The target is the toxin RelG.

Target sequence: MNYTIAIKKQASKALANLSQDSYQKVRDGIRALADNPRPAGCLKLTGREGWRIRIGVYRVIYAIDDSAKKVIILDIGHRKDIYR

Starting antibody Fv, numbered sequentially along each chain: VH: QVQLVQSGAEVKKPGASVKVSCKAFGYTFTDDTIHWVRQAPGQGLEWVGWIDPSIDVTKYAQKFQGRVTMTRDTSISTAYMELSRLRSDDTAVYYCARLLYRRWYFSFDVWGQGTMVTVSS VL: DIQMTQSPSSVSASVGDRVTIACRASQDISKGLNWYQQRPGKAPQLLIYAASRLESGVPSRFSGSGSGTDFTLTINSLQPEDFATYYCQQSYEISKTFGGGTKLEIK

Predicted starting complex, target first:
């Protein structure tokens, strides 16, 4: 199961603003989606397109295109943020 | 043996662009991030920016924002730094360095040999 | 950005002396502090990571200490090959910053 990972501009900016330790954790979780885009603990979002996983205090919002074998990282947010 | 090998010295005129390459050997290129650090003659080390080769995420120091672009080609394990609209104060040795993660800690354990970029009228 | 203030900017010492170099971070960086040695005309080389951990192949006369905001590099029994410039660097943030450097001149 070899999905490619694409990072949207908003998510790329959010990643680049993390602490080094947080970046490492979130990055590793994102890379793991290439092997399994629906890992244990993922959640299909209600009311918007995509999926969510939690990595520490962060939530990664992503889309899956199974036909293209592509995972698209849409957004990354701190789970305490009111707006997601 | 882990090694970063950079492209050769460049002489440029003000207003031109330069693209420096950094080829990785002896490790999986996409496992670690690559940072670019420059050093003007007789001066200290200045961080320019970085790229994560695995997911193509970049960040640049504020003073270079808008003039620097960092890219990579994972098929040949090579990172690139392009600096545009060169000025004389961009004259420096440009280093690439690998940021190695060792359980909770990060360090530049391997550096390229450096690429001298000279900008003169 | 986290500023790193390094002192002194230069020091002269004799072979056999003990030298201590200080580095201060503008905020708490825990043990996210590295030390590098740069000999003239060469790329920097990692000496110490995680504030106090000695990189493989680095002589035991080098040691590092500190946590939080205040860090030191100590060189015991200076040797002629220790003539170099030393830099601290924070690895707490993605945007890395270096101290201004300490040039060690051996008399």
């Amino acid at each position: 199961m070899n999905y490619t990972i694409a990072i949207k501009k908003q998510a790329s900016k959010a990643l680049a603003n993390l602490s080094q330790d947080s970046y490492q954790k979130v990055r590793d979780g994102i890379r793991a989606l290439a092997d399994n885009p629906r890992p244990a603990g993922c959640l299909k979002l209600t009311g918007r397109e995509g999926w969510r996983i939690r990595i520490g205090v962060y939530r990664v919002i992503y889309a899956i295109d199974d036909s293209a074998k592509k995972v698209i990282i849409l957004d990354i947010g701190h789970r305490k943020d009111i707006y997601r | 043996q882990v090694q970063l090998v950079q492209s050769g010295a460049e002489v440029k005129k003000p207003g031109a662009s330069v693209k420096v390459s950094c080829k990785a050997f002896g490790y999986t290129f996409t496992d670690d991030t690559i940072h670019w650090v420059r050093q003007a003659p007789g001066q200290g080390l200045e961080w320019v920016g970085w790229i994560d080769p695995s997911i193509d995420v970049t960040k640049y120091a504020q003073k270079f924002q808008g003039r620097v672009t960092m890219t990579r080609d994972t098929s040949i394990s090579t990172a690139y730094m392009e600096l545009s609209r060169l000025r004389s104060d961009d004259t420096a040795v440009y280093y690439c360095a690998r940021l190695l993660y060792r359980r909770w800690y990060f360090s530049f354990d391997v550096w390229g040999q450096g690429t001298m970029v000279t900008v003169s009228s | 950005d986290i500023q790193m203030t390094q002192s002194p900017s230069s020091v002269s010492a004799s072979v056999g002396d003990r030298v201590t170099i200080a580095c201060r971070a503008s905020q708490d960086i825990s043990k996210g502090l590295n030390w590098y040695q740069q000999r003239p005309g060469k790329a920097p080389q990692l000496l110490i990571y995680a504030a106090s951990r000695l990189e493989s192949g680095v002589p035991s006369r080098f040691s590092g200490s500190g946590s939080g905001t205040d860090f030191t590099l100590t060189i015991n029994s200076l040797q002629p090959e220790d003539f170099a410039t030393y830099y601290c660097q924070q690895s707490y943030e993605i945007s890395k910053t270096f101290g201004g450097g300490t040039k060690l001149e051996i008399k």

All structures and binding outcomes here are computer predictions, not measurements.

The design with D to N at heavy-chain position 31 and V to P at heavy-chain position 57 is predicted to bind worse than the starting sequence, which remains the parent sequence. Heavy-chain D31 forms a salt bridge with target R31, and heavy-chain V57 rests against target L15. Asparagine removes the charge and proline may distort CDR-H2, but the variant cannot be placed reliably on RelG, and neither mutation can be singled out.

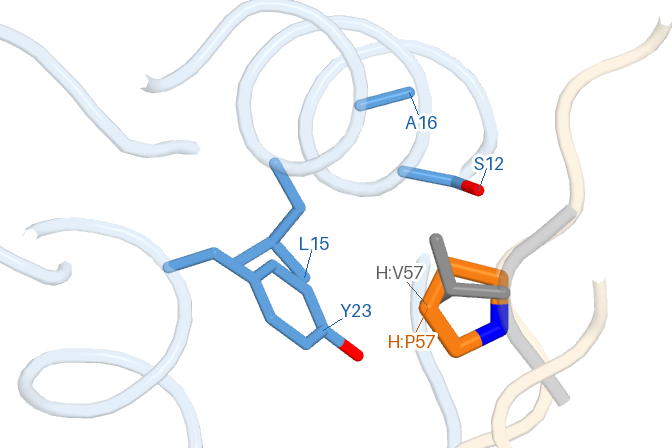
V to P at heavy-chain position 57 beside target S12, L15, A16 and Y23, with the old side chain gray, the new one orange and target residues blue. Each close-up shows one of several predicted models, with close polar atoms joined by dashes; only those that persist from model to model count as bonds in the text.

According to the structural model, K to R at light-chain position 96 greatly decreases binding. This CDR-L3 lysine donates a hydrogen bond to target Q20, whereas the arginine variant has no dependable bound structure. The positive charge is kept, so the likely difficulty is fitting the broader guanidinium group into the same space.

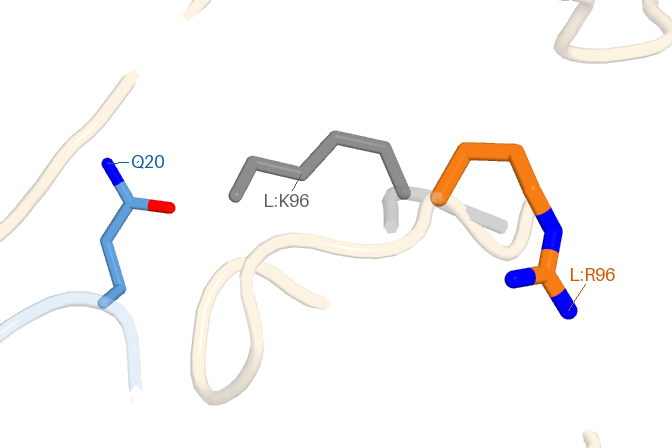
K to R at light-chain position 96, with target Q20.

Computed against the parent sequence, D to W at heavy-chain position 31 is about neutral for binding and is not kept. The salt bridge to target R31 disappears, while the hydrogen bond from this CDR-H1 residue's backbone to target R27 survives. The salt bridge therefore seems dispensable.

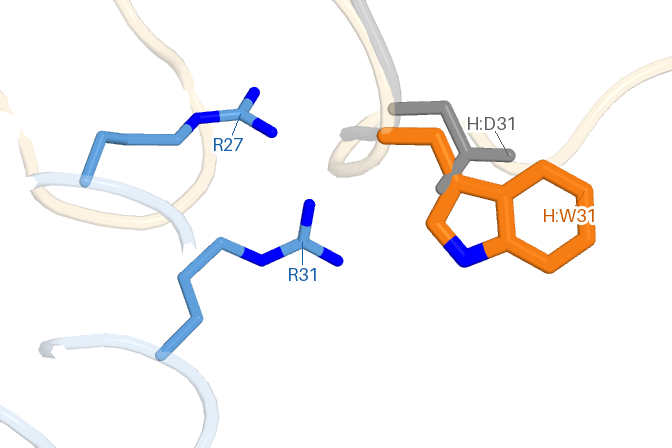
D to W at heavy-chain position 31, with target R27 and R31.

Carrying D to E at heavy-chain position 52 and L to F at heavy-chain position 99, the antibody is probably a weaker binder than the parent sequence. In CDR-H2, D52 sits against target Y23 and R27, hydrogen bonding to the tyrosine and pairing with the arginine's charge. In CDR-H3, L99 only grazes target Q20. Either larger replacement could crowd the site, though the new complex is too uncertain to show this.

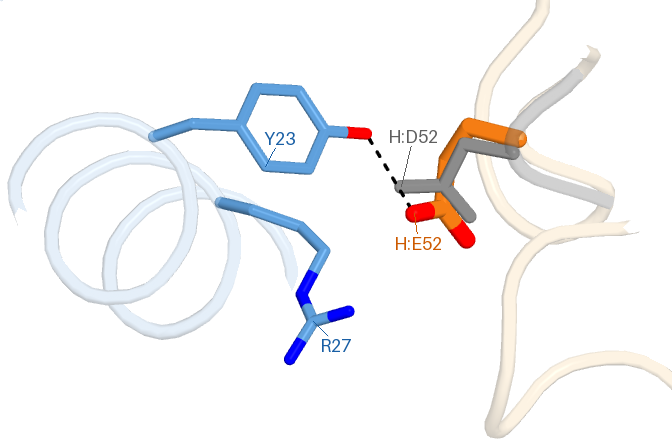
D to E at heavy-chain position 52, with target Y23 and R27.

The combination of W to G at heavy-chain position 104 and Y to A at light-chain position 92 is predicted to outperform the parent sequence by a wide margin, and replaces it. Heavy-chain W104 has no consistent contact with RelG, and the glycine just brushes target D21. Light-chain position 92 keeps its backbone-to-backbone hydrogen bond with target Q20. These contacts do not explain the gain, though shedding aromatic bulk may help CDR-H3 and CDR-L3 settle against the target.

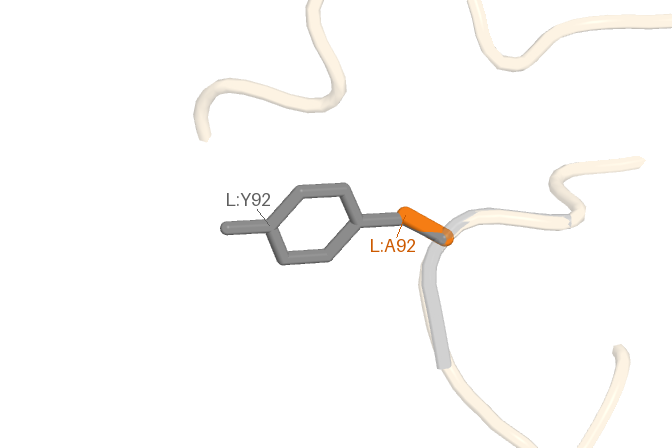
Y to A at light-chain position 92, with no target residue near enough to draw.

For I to Y at heavy-chain position 55 with F to Y at heavy-chain position 106, the prediction is far worse binding. Heavy-chain Y55 keeps the isoleucine's contacts with target I7 and R27 and also reaches target I5 and R31. Heavy-chain Y106 stays on target Q20 and hydrogen bonds to target D21, but loses the phenylalanine's packing against D21 and Q24. Target R31 also loses its salt bridge to heavy-chain D31 and its packing with heavy-chain S54, suggesting that the added bulk disturbs the fit.

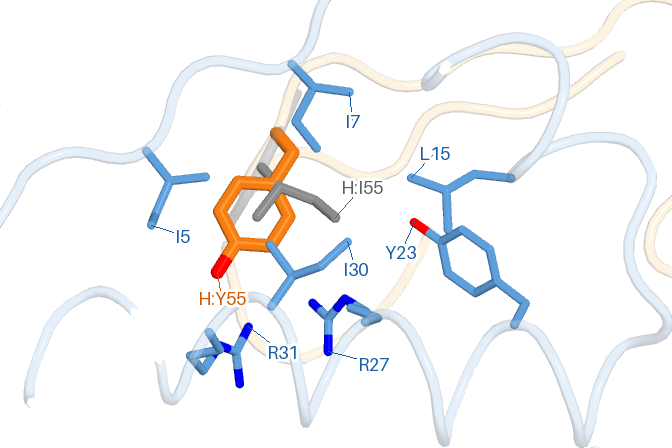
I to Y at heavy-chain position 55, with target residues including I5, I7, R27 and R31.

The design with V to T at heavy-chain position 57 and A to Y at light-chain position 92 is expected to bind worse and is dropped. Threonine trades valine's hydrophobic contact with target L15 for contact with target S12 and a hydrogen bond to target Y23. The restored light-chain tyrosine makes the same backbone bond to target Q20 as alanine. The cost could lie in the lost nonpolar packing, the returning ring, or both.

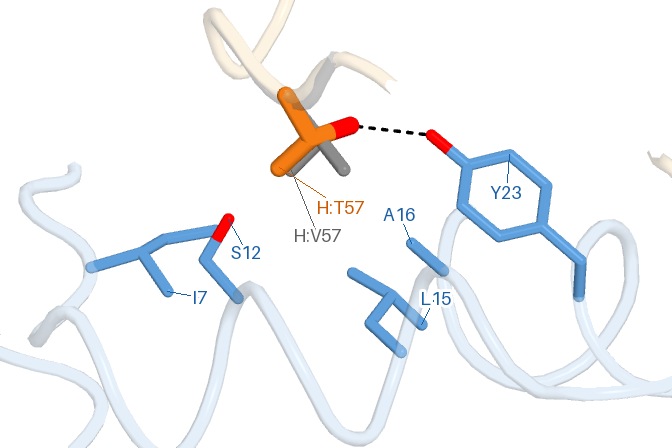
V to T at heavy-chain position 57, with target I7, S12, L15, A16 and Y23.

In the model, G to F at light-chain position 32 increases binding, and this design becomes the parent sequence. Neither residue at this CDR-L1 position touches RelG consistently. Elsewhere, heavy-chain L99 now rests against target Q20, while heavy-chain I55 loses its packing with target R27 and heavy-chain K59 its hydrogen bond to target N17. The benefit appears indirect, perhaps because the ring supports neighbouring loops.

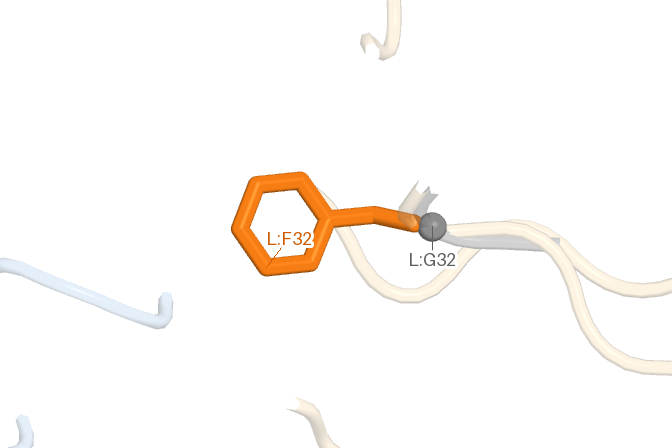
G to F at light-chain position 32, with no target residue close enough to show.

The computed effect of D to Y at heavy-chain position 31 with Y to K at heavy-chain position 101 is roughly flat, so the parent sequence stays. Like the earlier tryptophan, heavy-chain Y31 gives up the salt bridge to target R31 and retains the backbone bond to target R27. In CDR-H3, K101 lies against target Q24 as the tyrosine does, its long aliphatic stem plausibly standing in for the ring.

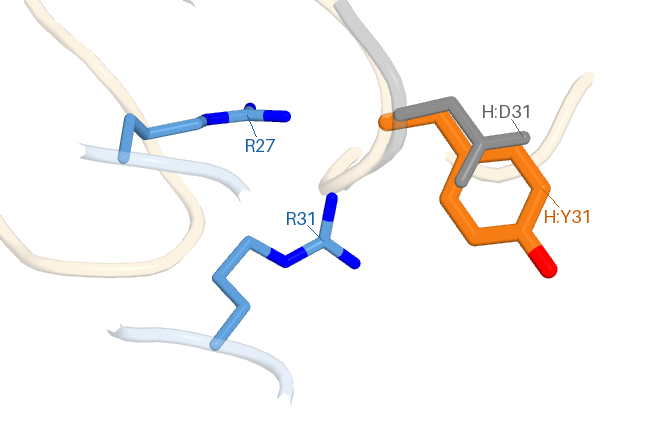
D to Y at heavy-chain position 31, with target R27 and R31.

With S to E at heavy-chain position 54 and A to L at light-chain position 92, the antibody is predicted to be a much weaker binder. The serine hydrogen bonds to target R27 and leans on target R31, and glutamate forms salt bridges with both arginines. Leucine preserves the backbone bond to target Q20. These favorable-looking contacts do not account for the loss. Bulk at light-chain position 92 is one possible cause, and the cost of stripping water from the glutamate is another.

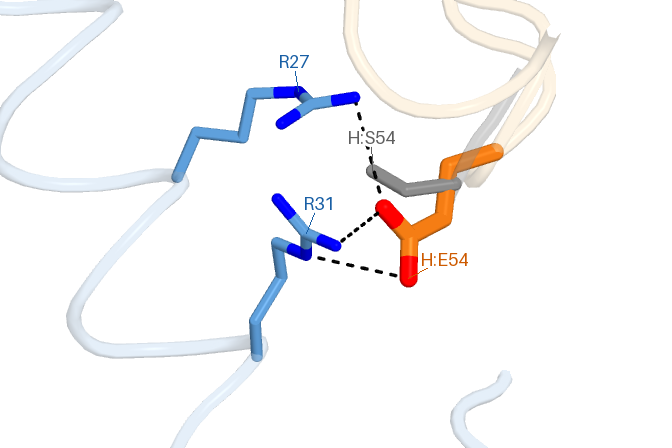
S to E at heavy-chain position 54, with target R27 and R31.

Together, T to I at heavy-chain position 30 and E to M at light-chain position 93 roughly match the parent sequence in predicted binding, and are not carried forward. Heavy-chain position 30 bonds to target R27 through its backbone, which isoleucine supplies equally well. Light-chain position 93 only skims target Q20 with either residue, so its side chain probably contributes little.

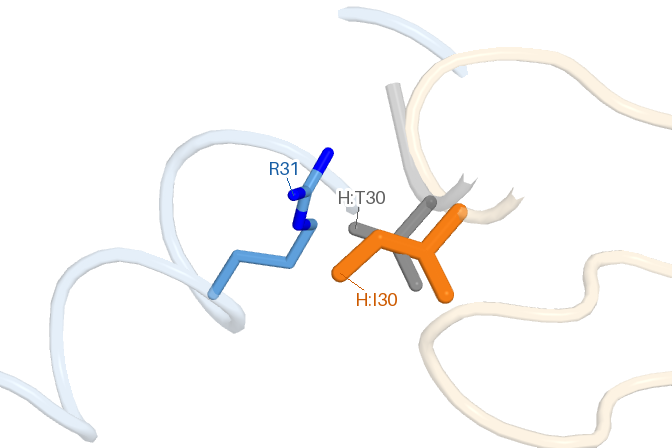
T to I at heavy-chain position 30, with target R31.

For L to H at heavy-chain position 99 with K to Q at light-chain position 96, the modelled result is worse binding. The leucine packs against target Q20 and the lysine hydrogen bonds to it, but both replacements hardly reach it. Heavy-chain F106 also loses its packing with target D21. Heavy-chain I55 and K59 regain their contacts with target R27 and N17, respectively, which apparently does not make up for the looser hold around Q20.

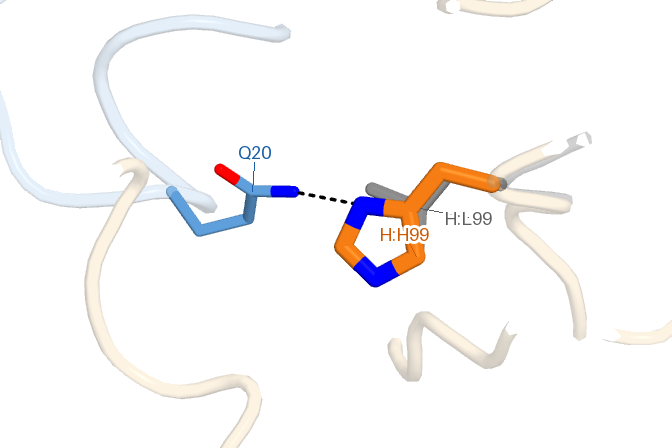
L to H at heavy-chain position 99, with target Q20.

The design with V to A at heavy-chain position 57 and F to Y at heavy-chain position 106 is predicted to bind far worse and is set aside. The short alanine makes only glancing contact with target L15 and its surroundings. Tyrosine keeps the packing with target Q20 but not with D21 or Q24. Heavy-chain L99 and Y101 also slip from target Q20 and Q24, although heavy-chain I55 picks up target I5 and I30. A second large loss with heavy-chain Y106 suggests that its hydroxyl fits poorly, but each design includes another mutation.

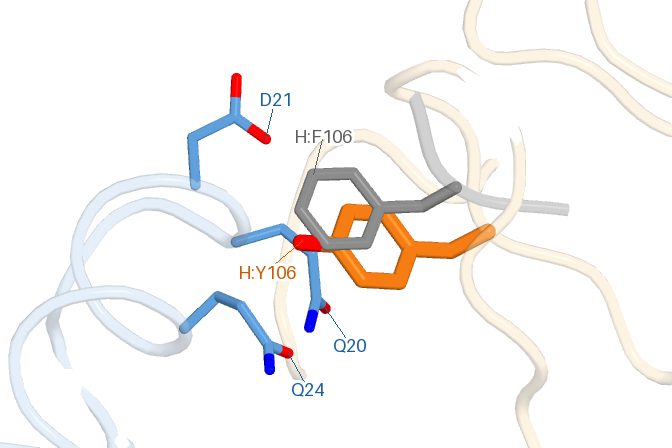
F to Y at heavy-chain position 106, with target Q20, D21 and Q24.

According to the model, Y to F at heavy-chain position 101 with S to D at light-chain position 91 sharply decreases binding. The tyrosine's packing against target Q24 and the serine's faint contact with target Q20 both vanish. Heavy-chain L99 and F106 lose their packing with target Q20 and D21, respectively, while heavy-chain I55 regains target R27. Since lysine appears tolerated at heavy-chain position 101, suspicion falls on the new aspartate, which may repel target D21.

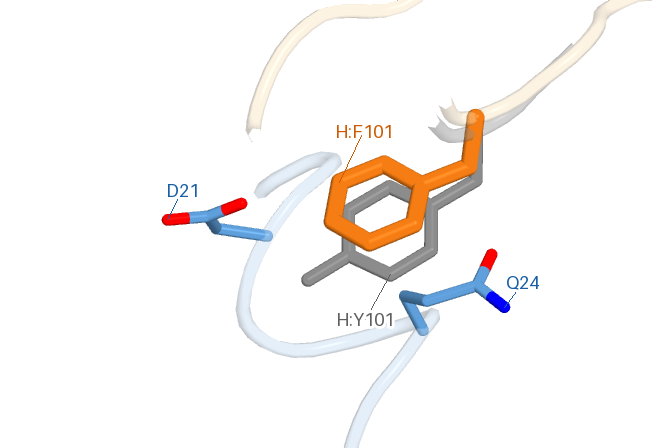
Y to F at heavy-chain position 101, with target D21 and Q24.

Computed against the parent sequence, S to A at heavy-chain position 54 with Y to S at heavy-chain position 101 leaves binding about level, and neither is kept. Alanine still touches target R31 but has no hydroxyl to bond with target R27, and the small serine scarcely reaches target Q24. Neither the hydrogen bond nor the aromatic packing seems essential.

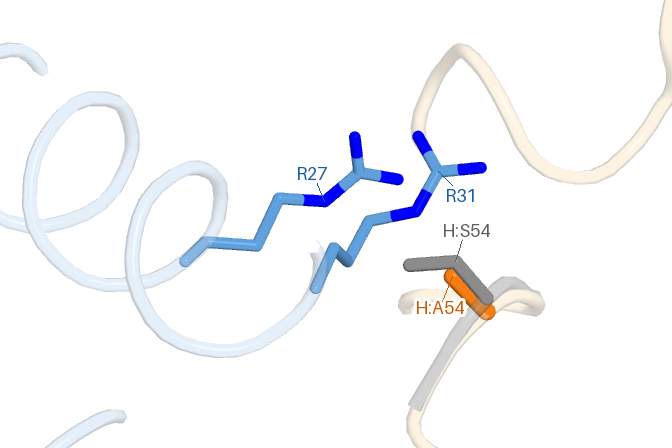
S to A at heavy-chain position 54, with target R27 and R31.

Carrying F to L at heavy-chain position 106 and S to R at light-chain position 91, the antibody is expected to bind more weakly than the parent sequence. Where serine just brushes target Q20, arginine forms a salt bridge with target D21. Leucine, however, covers only Q20 of the target patch formed by Q20, D21 and Q24, and heavy-chain L99 no longer packs there. The new charge pair may be worth less than the broad contact of a flat ring.

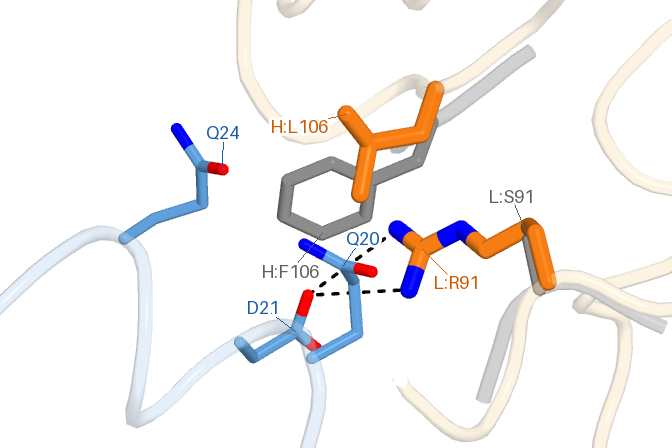
F to L at heavy-chain position 106 and S to R at light-chain position 91, with target Q20, D21 and Q24.

The pairing of I to L at heavy-chain position 55 and E to Q at light-chain position 93 outperforms the parent sequence in predicted binding and takes its place. The isoleucine packs only against target I7, whereas leucine, branching farther from the backbone, spans from that strand residue to R27, I30 and R31 on the target helix. Light-chain position 93 remains at the fringe of target Q20. The contacts point to leucine as the likelier contributor, although the mutations are not tested separately.

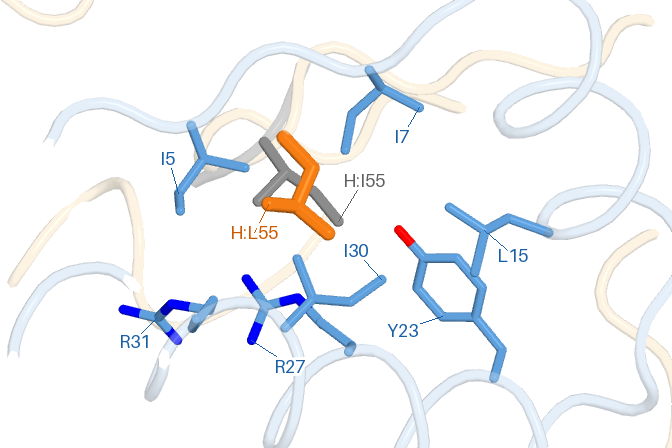
I to L at heavy-chain position 55, with target residues including I7, R27, I30 and R31.

For D to T at heavy-chain position 52 with V to Q at heavy-chain position 57, the prediction is far worse binding. Threonine cannot reproduce the aspartate's salt bridge with target R27, and glutamine puts a longer, polar side chain where valine meets target L15 and A16. Either could be damaging, but no trustworthy bound structure emerges to distinguish them.

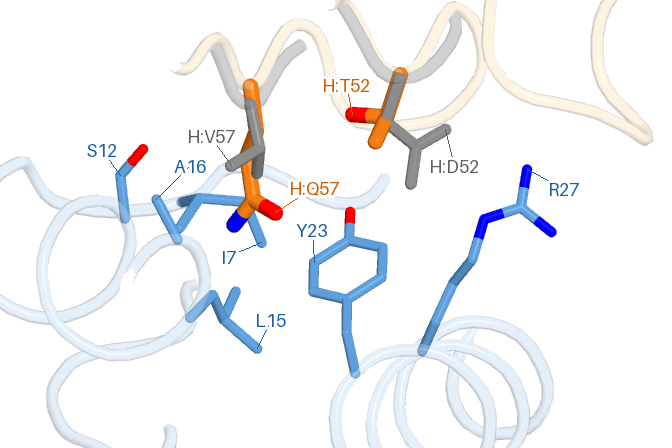
V to Q at heavy-chain position 57 and D to T at heavy-chain position 52, overlaid on the parent sequence's pose, with target I7, S12, L15, A16, Y23 and R27.

The best design overall carries I to L at position 55 and W to G at position 104 of the heavy chain, with G to F at position 32, Y to A at position 92 and E to Q at position 93 of the light chain. It is predicted to bind far better than the starting sequence, and its interface is modelled with confidence.

Final sequence: VH: QVQLVQSGAEVKKPGASVKVSCKAFGYTFTDDTIHWVRQAPGQGLEWVGWIDPSLDVTKYAQKFQGRVTMTRDTSISTAYMELSRLRSDDTAVYYCARLLYRRGYFSFDVWGQGTMVTVSS VL: DIQMTQSPSSVSASVGDRVTIACRASQDISKFLNWYQQRPGKAPQLLIYAASRLESGVPSRFSGSGSGTDFTLTINSLQPEDFATYYCQQSAQISKTFGGGTKLEIK

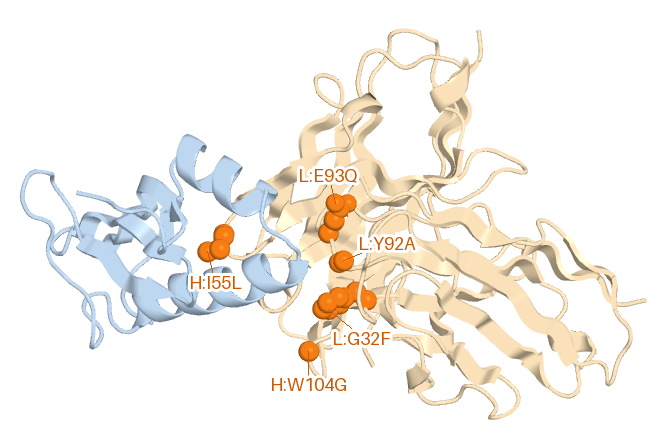
The whole final complex, with RelG pale blue, the antibody pale orange and side chains that differ from the start as orange spheres.

The predictions favor a binder that closely surrounds target Q20. Light-chain K96 and the backbone of light-chain A92 supply hydrogen bonds, while nonpolar light-chain I94 and heavy-chain L99 and F106 supply packing, with the phenylalanine extending across target D21 and Q24. Farther along the helix, they favor a short acidic residue, heavy-chain D52, at target Y23 and R27. Medium-sized hydrophobic side chains flank it, with heavy-chain L55 reaching target I7 and I30 and heavy-chain V57 on target L15 and A16. Heavy-chain W50 and K59 also contact RelG but, like light-chain I94, are never varied.

At the margins, the predictions favor phenylalanine at light-chain position 32 and the pair of small residues at heavy-chain position 104 and light-chain position 92. Heavy-chain positions 30 and 31 bond through the backbone and appear permissive. The predictions argue against arginine at light-chain position 96 and, on evidence from paired mutations only, against replacing heavy-chain D52, V57 or F106, enlarging light-chain A92, or placing a charge at light-chain position 91. Designs that add salt bridges here are predicted to bind worse, so a close fit appears to matter more than extra charge pairs.